# Substitutions in an antibody Fv directed at a DUF2829 domain-containing protein

The target is a DUF2829 domain-containing protein from Bacillota.

Target sequence: MNIIEAIKKALQENKAITNPDDLEGGLAFLPTNSDCFGIVLMPTEPILDRKDGISTEVWQAPGRFWNPRAADLLREDWELV

Starting Fv, numbered sequentially along each chain: VH: EVKLLESGPGLVQPSQTLSLTCTVSGFSLTKYAVSWVRQPPGKGLEWIAAIFKKGGTRYNSALKSRLSINRDTSKSQVFLKMNSLQTEDTAIYFCTRAYLLWDIDYWGPGTMVTVSS VL: DIQMTQSPPSLSASLGDKVTITCQASQDIFILLAWYQQKPGKAPRQLIRYVELTNLGTPSRFSGSGSGRDFSFSISNVASEDIASYYCLQMRSLNTFGAGTKLEIK

Here is the predicted structure of the unmutated complex.
Amino acid sequence: MNIIEAIKKALQENKAITNPDDLEGGLAFLPTNSDCFGIVLMPTEPILDRKDGISTEVWQAPGRFWNPRAADLLREDWELV
Amino acid sequence: EVKLLESGPGLVQPSQTLSLTCTVSGFSLTKYAVSWVRQPPGKGLEWIAAIFKKGGTRYNSALKSRLSINRDTSKSQVFLKMNSLQTEDTAIYFCTRAYLLWDIDYWGPGTMVTVSS
Amino acid sequence: DIQMTQSPPSLSASLGDKVTITCQASQDIFILLAWYQQKPGKAPRQLIRYVELTNLGTPSRFSGSGSGRDFSFSISNVASEDIASYYCLQMRSLNTFGAGTKLEIK
């Protein structure tokens, strides 16, 4: 899907969108119509910090106001997560 | 259609180990997290454990020494074990699905577990 | 761990009232908050996710607002089918529910 089609479907289904490159990097984008949040960057995986057999979650805060590059807007391989 | 269905023993004696099974359909355990949430009678909701799409696990800090969550992805089943049961562990236990990391979007009907002599 | 303080523990409302429920997080959770409705004897269902995004089938009289640590959930034009307990859930890490708010219609 192009980004417009992906965002429309994501808003209808209350889901995030991603593409193969961003999915590999553990990233998805939650569309919102909020002036306060914009499109929100969301991690798709818990980040695990393993120390001496103990796993702890290292949580990175999601980002608001995704700042896309032109290539991000132009790609046609957007899909729902 | 997304479905989750809990099964368990119903009645258990104190100090025993609880074993619960959640059977899921309509989604893959390799693509969504599954969590367990419990609710003592007349009380609120308490998240207790999760297993993520790649098999990582997380536990409620107060309960983690007694908990183990595992899965069999080929059978679409998630298993919860809780050791050293006490009467305060009496609750309805819900199996849930989580979207992305922590967004609980679907719930099973729950199974009642009573811990009594 | 993140604690969620939900207020009030119970509400009594007349049909057509507007009611507001609040949740406060012990630390910044950004917009990672959802609201759940649990009718007696039933499993909870998610009404609102990410503070203000209503799910399919959620009546428009339900709304949410807030960010950071302070969040509100409102029901305008309360109806009899709104008799339920309502819970917030923080979705940043290790899921923590608020203690719940029981809504009764007088």

All structures are predicted, and each outcome reflects a computed interface score that no experiment has confirmed.

1. Heavy-chain Y99H + light-chain L32F + R49E is predicted to bind far worse than the starting design. Originally, heavy-chain Y99 hydrogen-bonds to the target backbone at A16 and V81, light-chain R49 does so at N14, and light-chain L32 rests against target M42, W59 and P62. The mutant cannot be placed reliably, so its contacts offer no explanation.

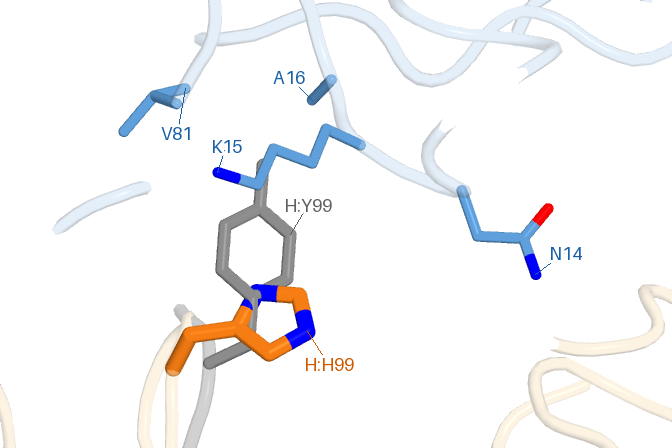
Heavy-chain Y99H near target N14, K15, A16 and V81, with the old side chain gray, the new one orange and target residues blue. The close-ups each come from a single predicted structure, whose polar contacts are dashed; the text counts only contacts that most of the models share.

2. Light-chain Y50F + R92Y is superior to the starting design by the score and becomes the running best. In CDR-L2, F50 keeps the contact with target L30 but loses M42. In CDR-L3, Y92 trades target W59 for A61 and P62, small nonpolar residues that plausibly suit an aromatic ring. Light-chain D28 also gains a salt bridge to target R64. Neither substitution is tested alone.

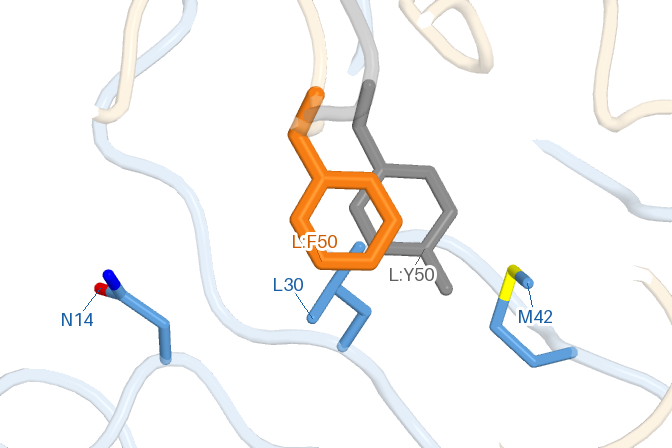
Light-chain Y50F with target N14, L30 and M42.

3. Heavy-chain G56Y + light-chain R49K + S93N is predicted to bind far better, and all three substitutions join the running best. Where glycine in CDR-H2 only grazes target E57, tyrosine packs against P46, L48, E57 and W59. Light-chain K49 preserves the hydrogen bond to the target N14 backbone, light-chain position 93 still makes no lasting contact, and heavy-chain K53 loses its salt bridge to target E45. The added packing is a plausible contributor, although its effect is not isolated.

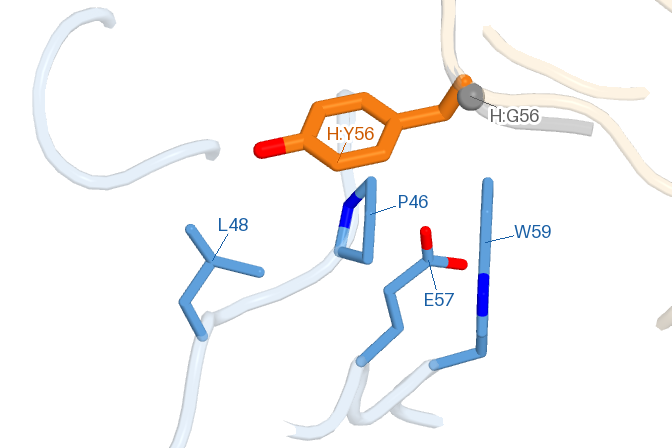
Heavy-chain G56Y with target P46, L48, E57 and W59.

4. Heavy-chain Y56V + L100F + light-chain L53H is far inferior to the running best by the score. It replaces the broadly packed tyrosine, a CDR-H3 leucine against target M42 and V81, and a CDR-L2 leucine against target N14. Valine may be too short or phenylalanine too bulky, but the modelled complex is too uncertain to tell.

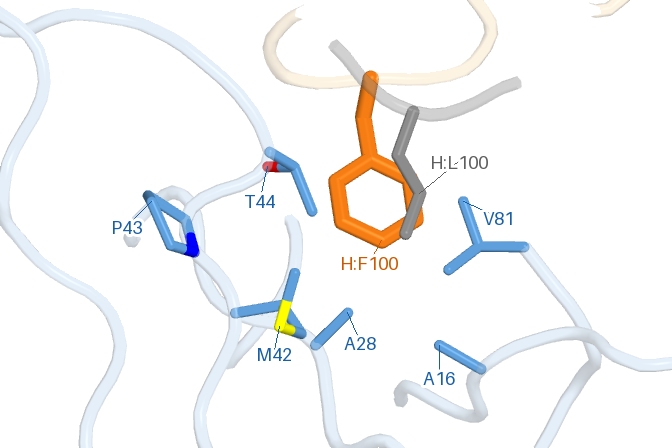
Heavy-chain L100F with target A16, M42, T44 and V81.

5. Predicted binding is much worse with heavy-chain F52W + R58K + light-chain F30W. Both heavy-chain positions leave target W59, with W52 meeting target P46 and E57 instead. Light-chain W30 keeps target P62, G63 and R64 but loses F37. The Fv shifts, perhaps to accommodate the larger rings, and heavy-chain Y56 separates from target P46 and W59.

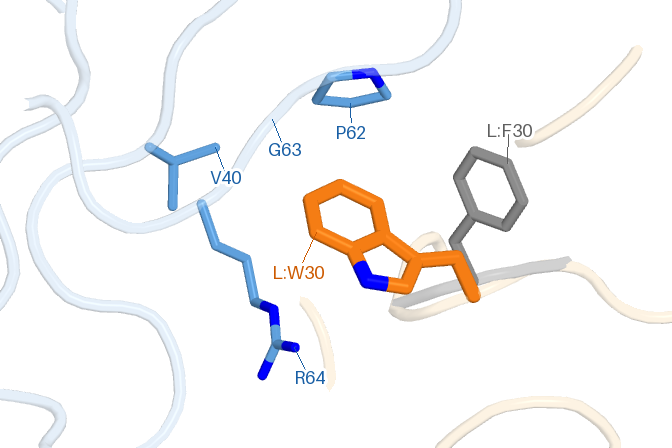
Light-chain F30W with target V40, P62, G63 and R64, the old binder superposed on the new pose.

6. Heavy-chain F52Y + light-chain F30D is predicted to bind far worse than the running best. In a shifted pose, heavy-chain Y52 meets target E57 instead of W59. Light-chain D30 gives up all the packing of the phenylalanine and only brushes target A61, suggesting that a short carboxylate cannot replace the ring, even near target R64.

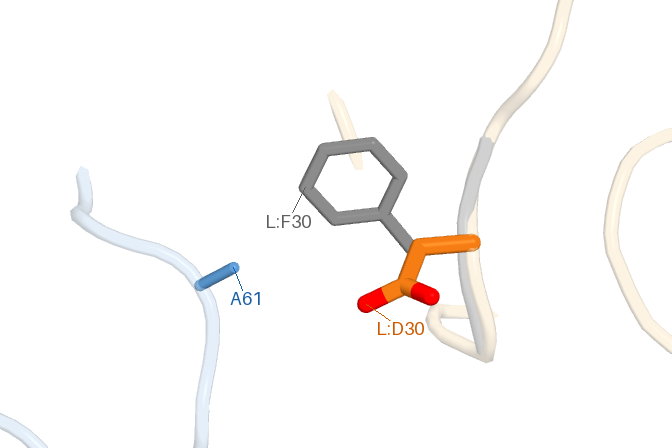
Light-chain F30D with target A61, the old binder superposed on the new pose.

7. By the score, heavy-chain F52N + light-chain Y92I is greatly inferior. Heavy-chain N52 exchanges packing against target W59 for a hydrogen bond to E57, while light-chain I92 loses target A61 and P62. The Fv moves, and the new polar contacts apparently fail to compensate for the aromatic packing.

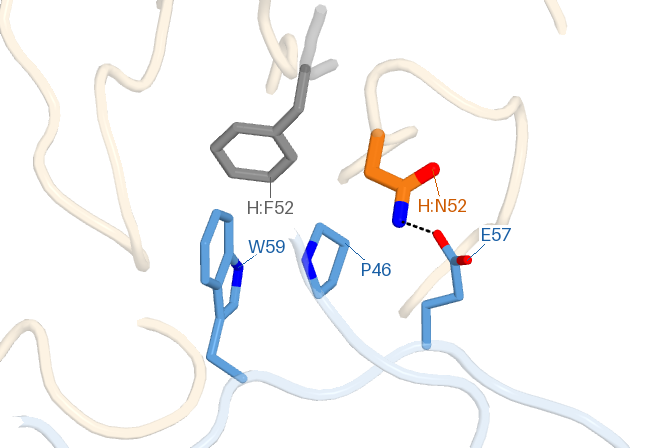
Heavy-chain F52N with target P46, E57 and W59.

8. Heavy-chain Y99F + L100M + light-chain F30L is expected to bind much worse. Heavy-chain F99 still touches target V81 but loses K15 and the backbone hydrogen bonds, which suggests a role for the tyrosine hydroxyl. Other losses may contribute: heavy-chain M100 trades target V81 for T44, and light-chain L30 no longer reaches target R64.

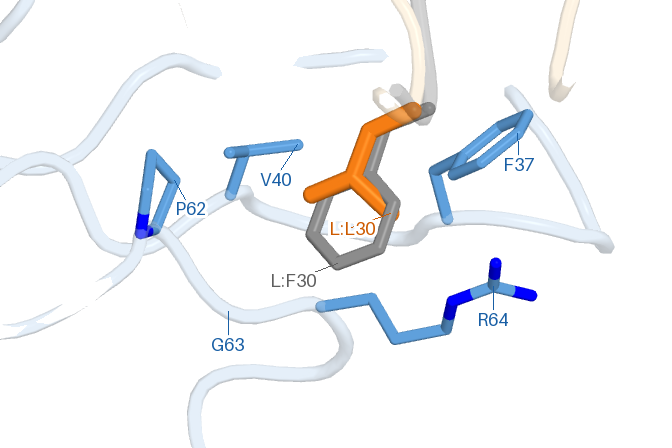
Light-chain F30L with target F37, V40, P62, G63 and R64.

9. The mutant carrying heavy-chain K54N + L101R + light-chain Y92W is far inferior by the score. Heavy-chain N54 lacks the charge that pairs lysine with target E45. Heavy-chain R101 keeps target W59 but leaves P43 and T44 for M42 and the Q60 backbone. Light-chain W92 retains target A61 and P62, so the visible losses lie in the heavy chain and accompany a change of pose.

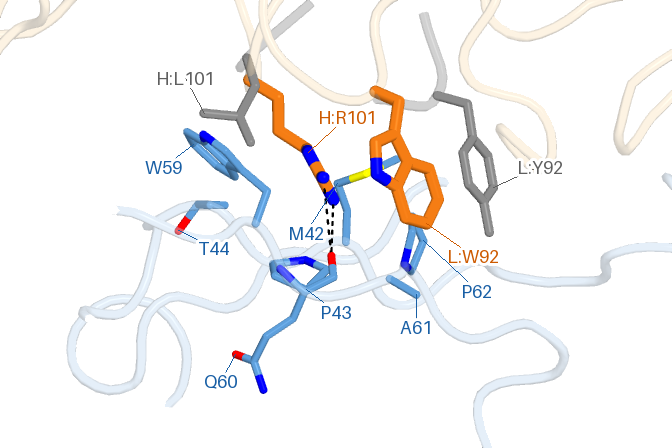
Heavy-chain L101R and light-chain Y92W with target M42 to T44 and W59 to P62.

10. Heavy-chain F52M + light-chain D28N + L53F is predicted to bind far worse. Heavy-chain M52 loses target W59, and the neutral light-chain N28 loses the salt bridge to target R64. Light-chain F53 moves from target N14 to L30, T32 and S34 as the Fv shifts, but this packing seems insufficient to offset the losses.

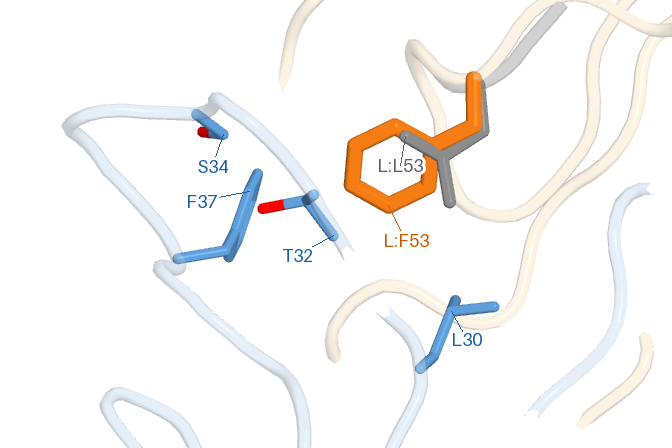
Light-chain L53F with target L30, T32, S34 and F37, the old binder superposed on the new pose.

11. With light-chain F30Y + L32K + Y92F, the Fv is far inferior by the score. All three original side chains contact target P62, and light-chain L32 also contacts target M42. Burying a lysine against these nonpolar residues may be costly, but no dependable pose is available to support this inference.

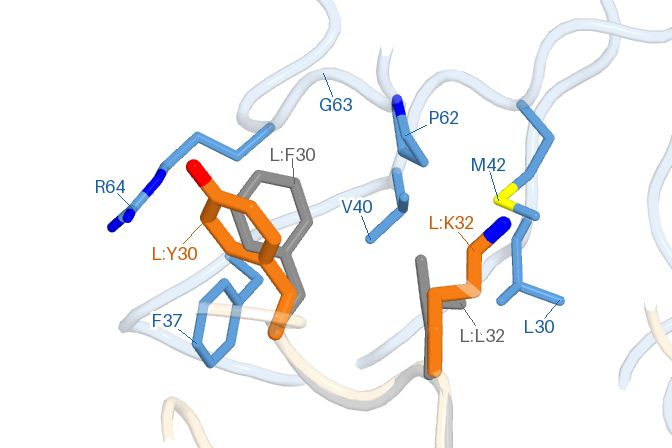
Light-chain F30Y + L32K with target F37, M42, P62 and R64, the mutant superposed on the earlier pose.

12. Heavy-chain L100I + light-chain L32V is predicted to bind much worse. Heavy-chain I100 keeps target M42 and V81 and adds T44, whereas the shorter light-chain V32 loses target M42. Heavy-chain Y56 also loses target W59. Branching close to the backbone may fit poorly here, but with contacts gained elsewhere, the size of the decline is not clearly explained.

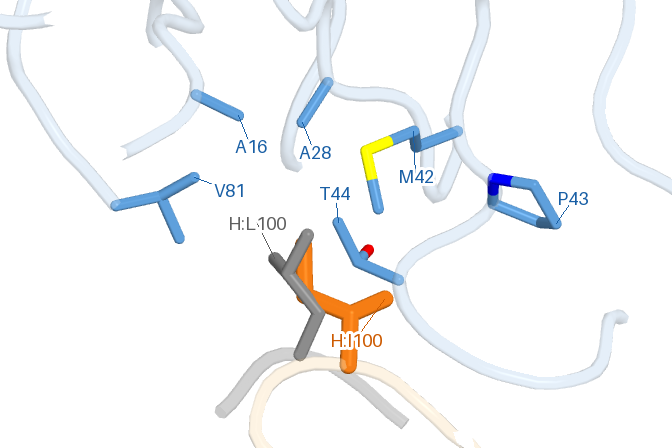
Heavy-chain L100I with target A16, M42, T44 and V81.

13. Heavy-chain Y56H + T57V + light-chain Y92D is greatly inferior by the score. Heavy-chain H56 hydrogen-bonds to target E57 and keeps the tyrosine's packing except at target L48, while heavy-chain V57 loses already marginal contacts. Light-chain D92 only skims target A61 and P62, consistent with that patch preferring a ring to a charge.

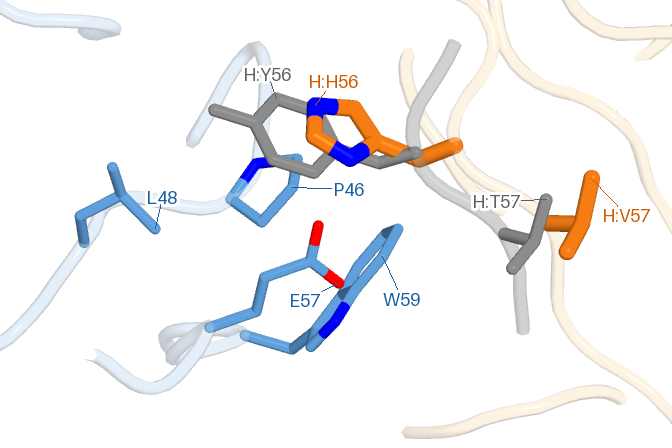
Heavy-chain Y56H + T57V with target P46, L48, E57 and W59.

14. Modelled binding is far worse for heavy-chain Y56F + light-chain F30Y + Y92W. The pose changes and each ring packs less widely: heavy-chain F56 keeps only target E57, light-chain Y30 only target P62, and light-chain W92 only target A61. Aromatic character alone appears insufficient for this combination.

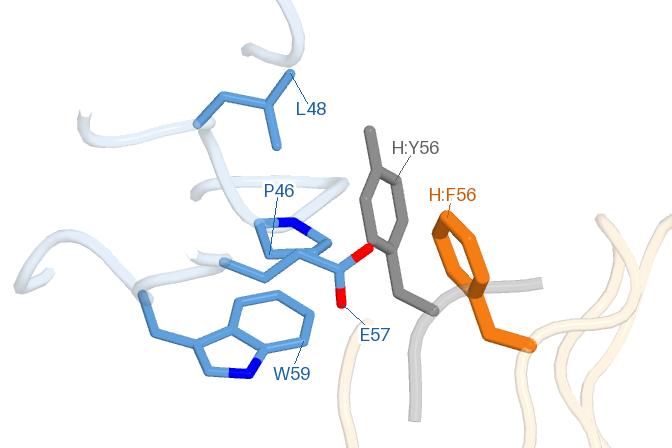
Heavy-chain Y56F with target P46, L48, E57 and W59.

15. Heavy-chain K54S + Y99S + light-chain T54I is far inferior to the running best by the score. Heavy-chain S54 replaces the salt bridge to target E45 with hydrogen bonds, and light-chain I54 gains a backbone hydrogen bond with target N14. However, heavy-chain S99 scarcely reaches target V81, and heavy-chain F52, Y56 and R58 all leave target W59. These losses probably outweigh the gains.

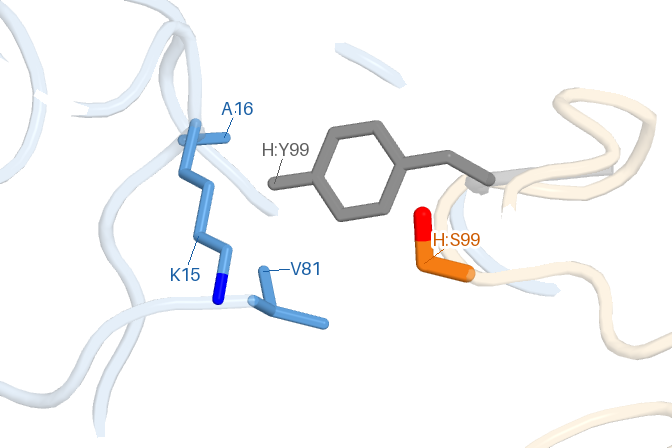
Heavy-chain Y99S with target K15, A16 and V81.

The best design overall is mutant 3, which carries heavy-chain G56Y + light-chain R49K + Y50F + R92Y + S93N. It is predicted to bind far better than the starting Fv, with moderate confidence in the modelled interface.

Final Fv: VH: EVKLLESGPGLVQPSQTLSLTCTVSGFSLTKYAVSWVRQPPGKGLEWIAAIFKKGYTRYNSALKSRLSINRDTSKSQVFLKMNSLQTEDTAIYFCTRAYLLWDIDYWGPGTMVTVSS VL: DIQMTQSPPSLSASLGDKVTITCQASQDIFILLAWYQQKPGKAPRQLIKFVELTNLGTPSRFSGSGSGRDFSFSISNVASEDIASYYCLQMYNLNTFGAGTKLEIK

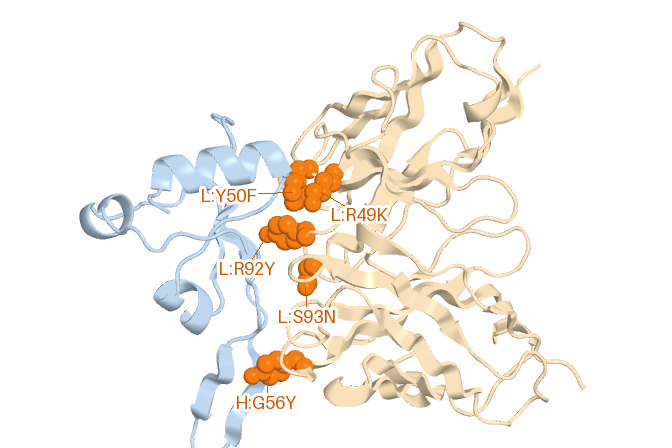
The final complex, with the target pale blue, the binder pale orange and side chains that differ from the start as orange spheres.

The predictions favor a binder that lays aromatic rings around target W59 and P62. These are heavy-chain F52 against target W59, heavy-chain Y56 across target P46, L48, E57 and W59, light-chain F30 against target F37 and P62 to R64, and light-chain Y92 against target A61 and P62. Leucines at heavy-chain 100 and 101 and light-chain 32 cover target M42 to T44. The favored polar contacts are hydrogen bonds to the target backbone from heavy-chain Y99 and light-chain K49, and salt bridges from heavy-chain K54 to target E45 and from light-chain D28 to target R64.

The predictions disfavor combinations that exchange these rings for small or charged side chains, alter the leucines or neutralize the salt bridges, and even conservative replacements fare poorly. Because every mutant carries several substitutions, the preference at each position remains an inference.